# Substitutions in a minibinder against a DinB family protein

The target was a DinB family protein from a Chloroflexota bacterium.

Target sequence: MEVAEFIQHALERVTRSTTRVLTGLNDEELMWRPGPECNSIALILFHGARSEDSFIQERVLGQPQIWESEEWHKKLNMQPSDRGAGLTSEQIVAFHVVDTKTLMSYCEAVRARTMAYLKDKKSSDFDRIVKMARFGDMPVGAVFALVLVHTAEHIGDISYLRGMQRGLNK

Starting binder sequence: SRGGIKPEDQLAFRKAFYEVYKNEGTTATKKFFGERYPQLSQDDILEFKDLQSDGAPDAEIDEWFRR

In silico complex, binder last:
């Protein structure tokens, strides 16, 4: 199995798992927080998509994030700098997604661009070293491993938040 | 000192960086600071963006200026 093929398969699995854990949730459930300093499902989704957009488009490809180039911050009525990380307690409380369908569309657009990158890659293309700022320097393949692990962690968090609201297996 | 930014100018640099990034995003920030501080690489600018966006402690930000 080639490296790109392995990554594509793993990304398809986490995409299906994300869809499964979100199925049937309404806007209130997406914005719900178990306590004053806790994330909502919507905040986790937003941060996850913003991170993947940055890692792949900005760091791997050297291109503007689609957050900027496709003006998703305007579509979501957010600031260009909003990324759902480093938030104070007050900022977490103030976080609100006016249109959760638009948030889902952003998440889908980010994943589609990630998958498009993989379409024509050889295994050797994943050996190129990129600068990942506070994560250090790493090969492109390790950036995709970071995306996969980060996404899987978020699926677990979302699944737990769903279970808190709906009960296990509902 | 990174990019020749003197200690007395570091607070003004941080404030300007925050305002440009907040209001105009990454592409504009890279252009604005790349033109005004030619000793900063695009990777230097992106690193500072992430430090500031992540709420990095002052010690990490001070280290960025020292490198």
């Amino acid at each position: 199995m080639e490296v790109a093929e392995f990554i594509q398969h793993a990304l398809e699995r986490v995409t299906r798992s994300t869809t499964r854990v979100l199925t049937g949730l309404n806007d209130e459930e997406l914005m719900w927080r178990p306590g004053p300093e806790c994330n909502s499902i919507a905040l986790i989704l937003f941060h996850g998509a913003r991170s993947e957009d940055s890692f792949i488009q900005e760091r791997v490809l050297g291109q503007p994030q689609i957050w900027e180039s496709e003006e998703w911050h305007k579509k979501l009525n957010m600031q260009p700098s909003d990324r759902g990380a480093g938030l104070t307690s007050e900022q977490i409380v103030a976080f609100h997604v006016v249109d959760t369908k638009t948030l889902m569309s952003y998440c889908e657009a980010v994943r589609a661009r990630t998958m498009a990158y993989l379409k024509d890659k050889k295994s050797s293309d994943f050996d190129r070293i990129v600068k990942m700022a506070r994560f250090g320097d790493m090969p492109v393949g390790a950036v995709f491993a970071l995306v996969l692990v980060h996404t899987a962690e978020h699926i677990g968090d979302i699944s737990y938040l769903r279970g808190m609201q709906r009960g296990l297996n509902k | 000192s990174r990019g020749g930014i003197k200690p007395e100018d570091q607070l003004a640099f941080r404030k300007a960086f925050y305002e440009v990034y907040k209001n105009e995003g990454t592409t504009a920030t890279k252009k604005f600071f790349g033109e005004r501080y030619p000793q900063l690489s695009q990777d230097d600018i992106l690193e500072f963006k992430d430090l500031q966006s992540d709420g990095a402690p002052d010690a990490e930000i001070d280290e960025w200026f020292r490198r």

All structures and changes in binding described here were computed predictions, not laboratory measurements.

Round 1. Once Leu51Asp was made, the binder was predicted to grip the target more loosely than its parent, the starting design. Leu51, in binder helix 3, had rested against target Arg134. Aspartate might have paired with that arginine, but the variant could not be placed on the target with confidence. Nonpolar contact may matter more here than an opposite charge, and leucine was kept.

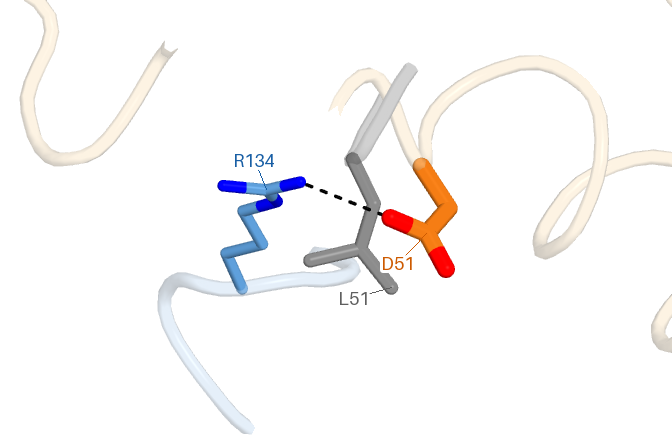
Leu51Asp beside target Arg134, with the old side chain in gray, the new one in orange and the target residue in blue. The close-ups each come from a single predicted structure, whose polar contacts are dashed; the text goes by what most predictions agree on, which may be fewer bonds.

Round 2. The Tyr21Phe variant was expected to bind about as well as the parent. In helix 1, either ring lay against target Ser81, and elsewhere binder Asp54 added packing against target Arg134. The tyrosine hydroxyl therefore seemed to contribute little, and the parent stayed as it was.

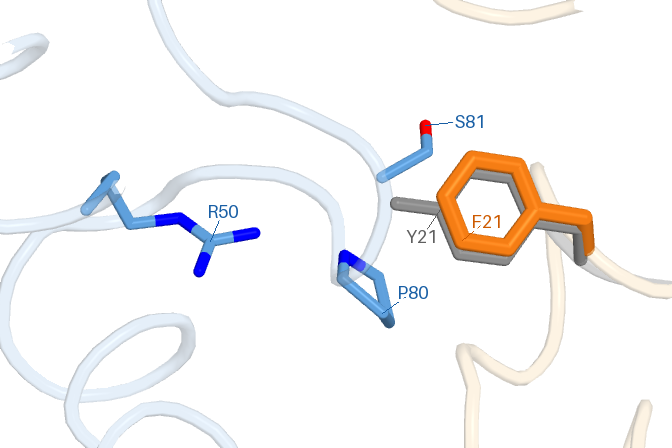
Tyr21Phe with target Arg50, Pro80 and Ser81.

Round 3. Predicted binding after Glu24Asp was on par with that of the parent. This helix 1 residue only grazed target Pro80, whichever acid it carried. In helix 3, Asp54 gained packing against target Arg134, Leu46 lost its packing against target Arg59, and Asp50 came near the similarly charged target Glu58. Shortening a peripheral side chain apparently mattered little, and the substitution was not kept.

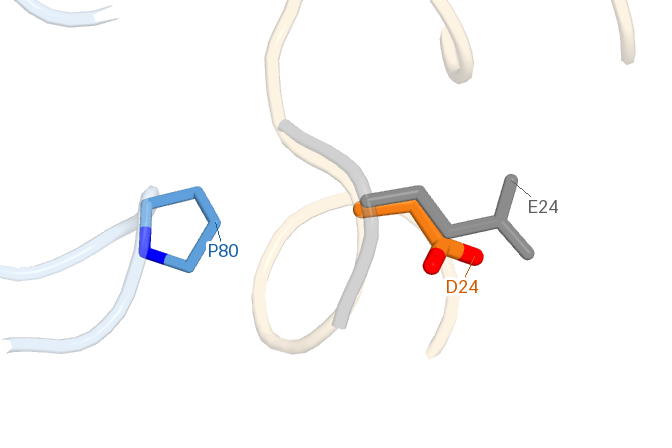
Glu24Asp with target Pro80.

Round 4. Swapping in Leu46Glu left a design predicted to be a weaker binder. Leu46, in helix 3, had packed against target Glu58 and Arg59, with a backbone hydrogen bond to the latter. No reliable bound arrangement emerged for the variant. A plausible reading is that glutamate gave up a well-fitting nonpolar side chain while bringing negative charge close to target Glu58. Leucine stayed.

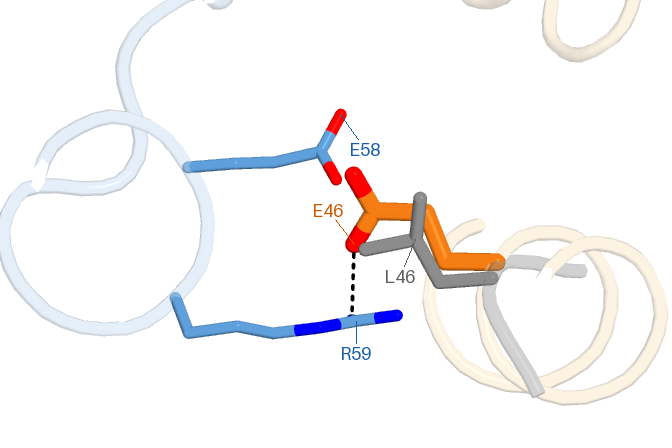
Leu46Glu with target Glu58 and Arg59.

Round 5. Against the parent, Glu47Ser was predicted to leave binding essentially unchanged. Glu47, in helix 3, had leaned on target Ala133, whereas the shorter serine only brushed that residue and target Arg59. Binder Asp50 also came close to the negative charge of target Glu58. The glutamate's packing appeared dispensable, but serine offered no advantage and was not adopted.

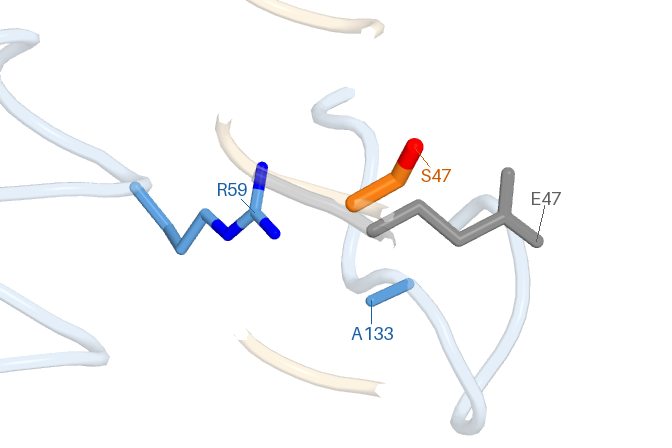
Glu47Ser with target Arg59 and Ala133.

Round 6. With Thr26Ser, the modelled binder held the target more firmly. Thr26, in helix 2, had made backbone and side-chain hydrogen bonds with target Glu68. Serine kept the backbone bond but otherwise bonded to target Glu58, which also gained a salt bridge with binder Lys30. Removing threonine's methyl group may have let the hydroxyl and its helix settle closer to that glutamate. This variant became the parent.

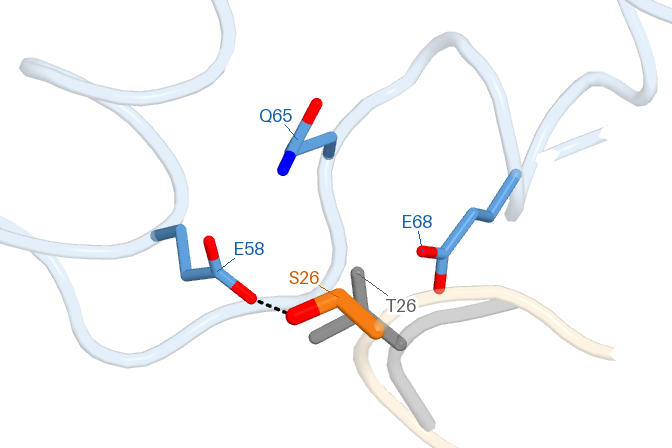
Thr26Ser with target Glu58, Gln65 and Glu68.

Round 7. Once Ile61Lys was made, the binder was expected to grip the target about as tightly as the new parent did. Neither residue at this helix 4 position made lasting contact with the target. Target Glu58 lost its packing with binder Leu46 and its salt bridge with binder Lys49 at no evident cost, suggesting that those contacts were secondary. Isoleucine was retained.

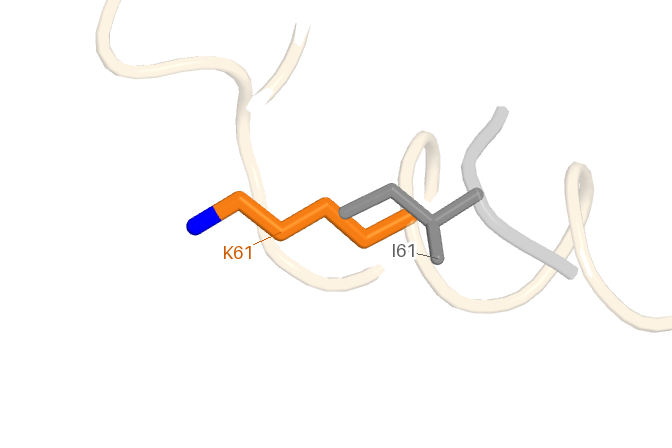
Ile61Lys, with no target residue near enough to be drawn.

Round 8. The Asp50Asn variant was predicted to bind about as well as the parent. Asp50, in helix 3, had formed a salt bridge with target Arg59 and touched target Ala133, while the neutral asparagine simply packed against the arginine. Binder Asp54 took up a salt bridge with Arg59, Ser53 gained a backbone hydrogen bond with target Arg83, and Leu51 reached target Ala133. These gains may have offset the losses, which included binder Lys30's bridge to target Glu58 and the packing of binder Asp43 and Leu46 against target Lys131 and Arg59, respectively. The parent was unchanged.

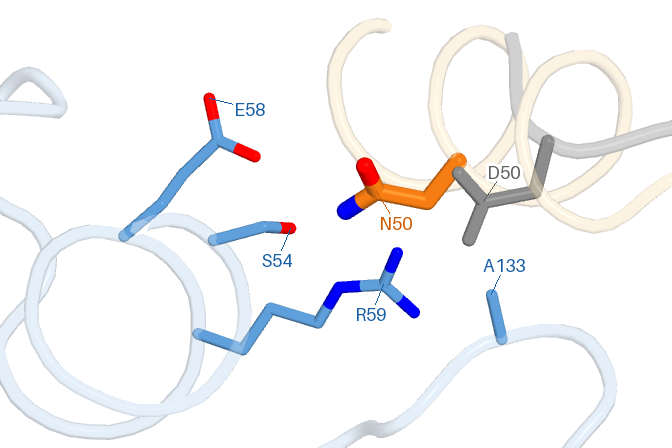
Asp50Asn with target Ser54, Glu58, Arg59 and Ala133.

Round 9. Swapping in Glu60Leu gave a weaker predicted binder. Glu60 had reached from helix 4 to form a salt bridge with target Arg134, whereas leucine found no stable partner on the target. No other contact changed, so the lost charge pair was the likely cause. Glutamate was kept.

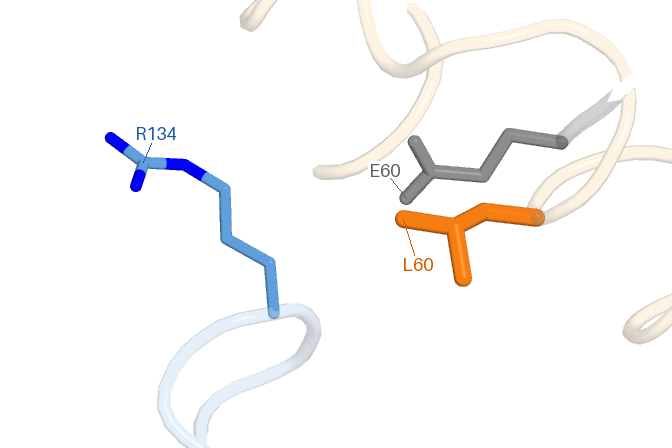
Glu60Leu with target Arg134.

Round 10. Against the parent, Ser53Asp was predicted to make a better binder. Ser53, in helix 3, had only skimmed target Arg83, Ala85 and Gly86. Aspartate engaged Arg83 through a salt bridge, packing and a backbone hydrogen bond, which probably accounted for much of the gain. Further along the helix, Asp43 packed against target Ala133 and bonded to its backbone, and Glu47 met target Arg134. Binder Leu46 and Lys49 lost contact with target Glu58, as did Asp50 with target Ala133. The substitution joined Thr26Ser in the parent.

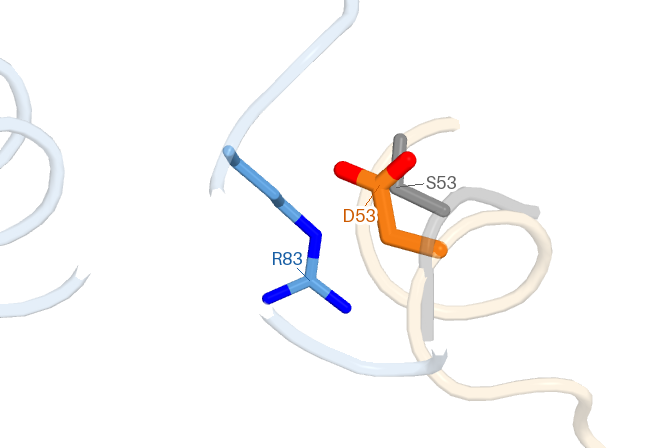
Ser53Asp with target Arg83.

Round 11. Computed binding after Asp50Val was far worse than that of the parent. In this parent, Asp50 paired with target Arg59 and hydrogen-bonded to the backbone of target Arg134. Valine could do neither, although it packed against target Ala133 and Arg134. Binder Asp43 also let go of Ala133, and Arg134 traded packing with binder Glu47 for packing with Asp54. Since asparagine had been tolerated in an earlier parent, the position seemed to need polarity more than charge itself. Valine was discarded.

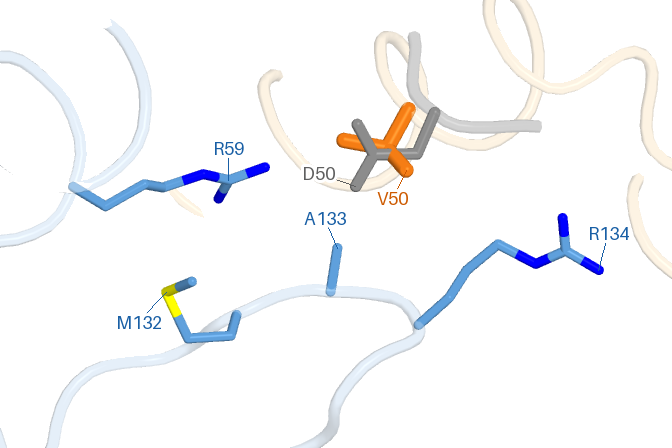
Asp50Val with target Arg59, Met132, Ala133 and Arg134.

Round 12. With Asp54Tyr, the binder was predicted to hold the target more firmly. Asp54, in helix 3, had formed salt bridges with target Arg83 and Arg134. Tyrosine instead hydrogen-bonded to Arg83 and lay against target Ala85 and Phe135. Binder Asp50 also reached Phe135, while binder Asp53 lost its salt bridge with Arg83. Covering a nonpolar patch while keeping a polar link apparently outweighed the lost charge pairs, and the substitution was carried forward.

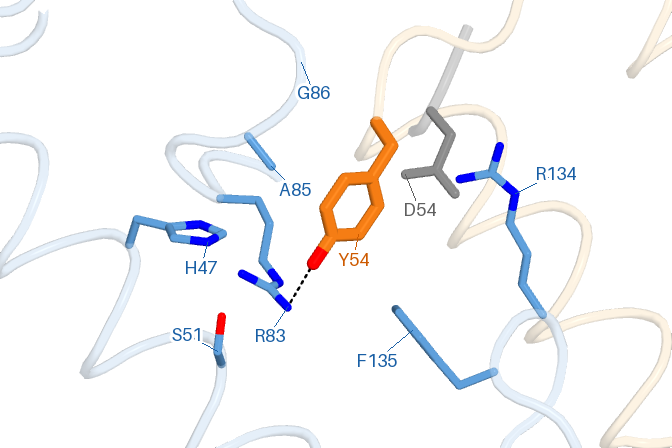
Asp54Tyr with nearby target residues, including Arg83, Ala85, Arg134 and Phe135.

Round 13. Once Ser26Gln was made, the binder's predicted grip was far looser than the parent's. Ser26 had tied helix 2 to target Glu58 and Glu68 through hydrogen bonds, and the glutamine variant gave no trustworthy complex to inspect. Together with the preference for serine over threonine, this suggested a tight site with room for only a small polar side chain. Serine stayed.

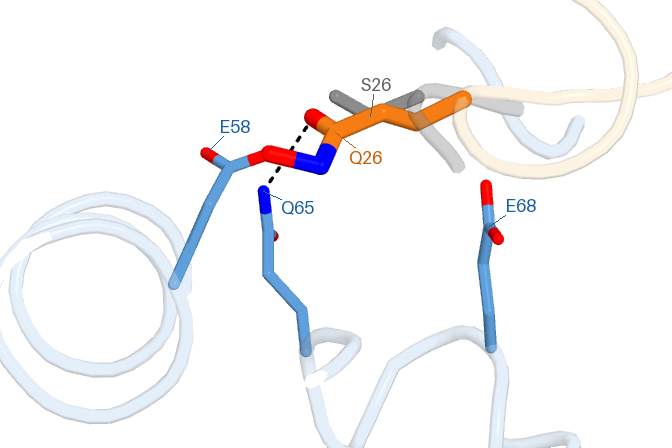
Ser26Gln with target Glu58, Gln65 and Glu68.

Round 14. The Leu46Tyr variant was expected to bind less tightly than the parent. Where leucine had rested on target Arg59, tyrosine also reached target Glu58 and Ala133 and hydrogen-bonded to target Ser54. Binder Asp50 and Tyr54 gained packing too. However, binder Asp43 exchanged its packing and backbone bond at target Ala133 for a salt bridge with Arg59. The larger ring may have shifted helix 3 out of a better fit despite the added contacts, and it was not kept.

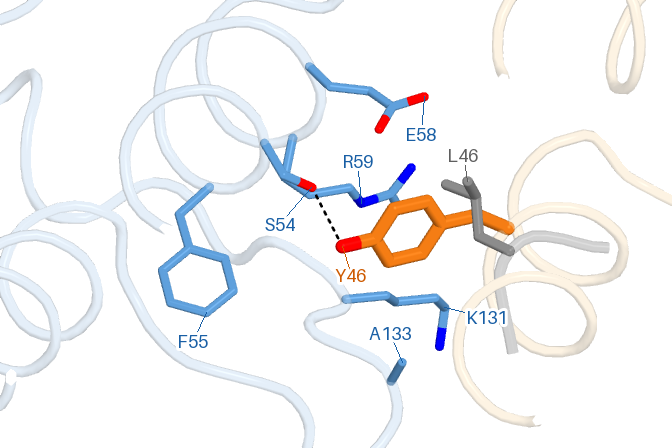
Leu46Tyr with target Ser54, Phe55, Glu58, Arg59, Lys131 and Ala133.

Round 15. Modelled binding after Gly25Ala was far worse than that of the parent. Gly25, in the loop leading into helix 2, had made only glancing contact with target Glu68 and Pro80, and the variant's placement on the target was uncertain. Such light contacts did not explain the loss. Glycine may allow a backbone turn or close approach that a methyl group obstructs, and it was retained.

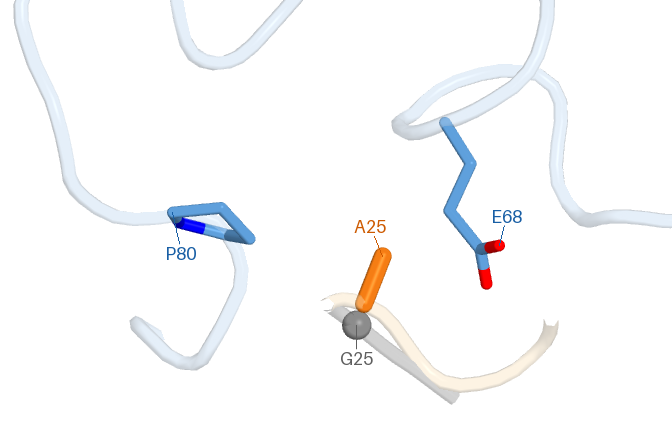
Gly25Ala with target Glu68 and Pro80.

Round 16. Swapping in Glu47Lys was predicted to weaken binding. Lysine lay against target Ala133 and Arg134 just as glutamate had, so the contacts alone gave no explanation. Because neutral serine had been tolerated earlier, repulsion between lysine and the nearby target arginine seemed a likelier cause than loss of the acid. The parent kept Glu47.

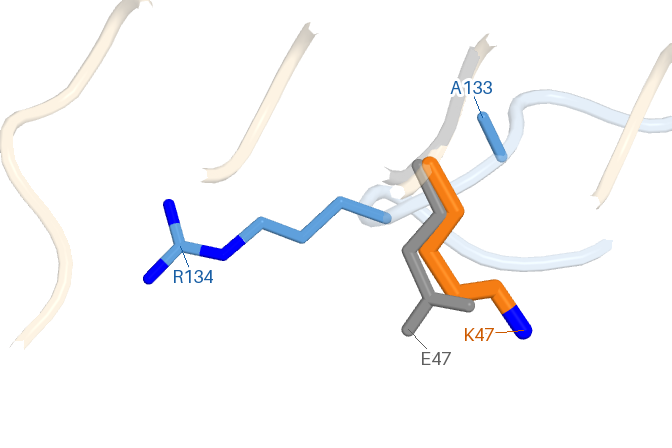
Glu47Lys with target Ala133 and Arg134.

Round 17. Against the parent, Leu46Phe was predicted to make a poorer binder. The ring kept leucine's contact with target Arg59 and added target Met132 and Ala133, while binder Lys49 paired with target Glu58 and binder Asp50 touched Ala133. As with tyrosine, binder Asp43 left target Ala133 and Asp137 for Arg59. The shared pattern pointed to aromatic bulk, rather than the hydroxyl, as the problem. Leucine was again kept.

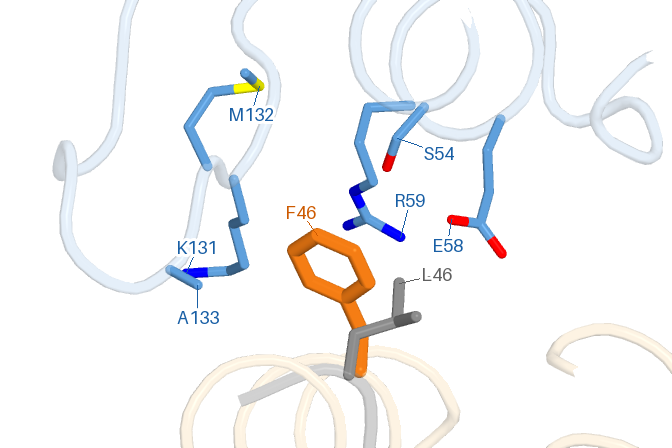
Leu46Phe with target Ser54, Glu58, Arg59, Lys131, Met132 and Ala133.

Round 18. With Tyr21Gln, the modelled binder held the target far less firmly. Glutamine scarcely reached target Ser81, where the tyrosine ring had rested. Binder Asp43 lost its hold on target Ala133, although binder Asp50 and Tyr54 gained packing against target Ala133 and Arg134, respectively. As phenylalanine had been tolerated, the ring seemed to be what mattered, perhaps also supporting the binder's own fold. The substitution was dropped.

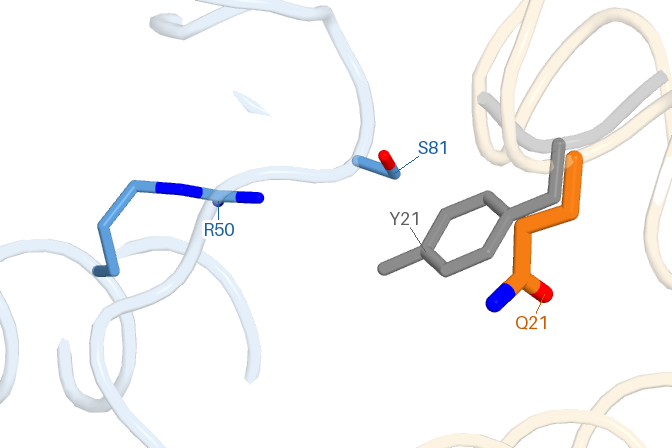
Tyr21Gln with target Arg50 and Ser81.

The best design carried Thr26Ser, Ser53Asp and Asp54Tyr. It was predicted to bind far better than the starting design, and its interface was modelled with confidence.

Final binder sequence: SRGGIKPEDQLAFRKAFYEVYKNEGSTATKKFFGERYPQLSQDDILEFKDLQDYGAPDAEIDEWFRR

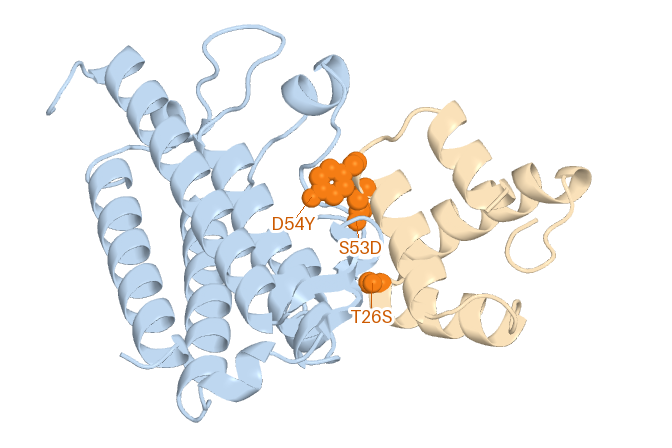
The final complex, with the target in pale blue, the binder in pale orange and the side chains from Thr26Ser, Ser53Asp and Asp54Tyr as orange spheres.

The predictions favored a binder that met target Arg59, Arg83 and Arg134 with acidic or polar side chains: a hydrogen-bonding residue at position 50, aspartate at 53 and glutamate at 60. They also favored well-sized packing groups along helix 3, with leucines at 46 and 51 and a tyrosine at 54 covering target Ala85 and Phe135. Facing target Glu58 and Glu68, the preferred arrangement was a compact Gly25 and Ser26, accompanied by hydrogen bonds from Thr27 and a salt bridge from Lys30. Binder position 21 did best with an aromatic ring against target Ser81, while 24 and 61 tolerated the substitutions tried.

The changes to avoid in the binder, by the same predictions, were added bulk at 25 or 26, aromatic rings at 46, acids in place of Leu46 or Leu51, a positive charge at 47, nonpolar replacements at 50 or 60, and loss of the ring at 21.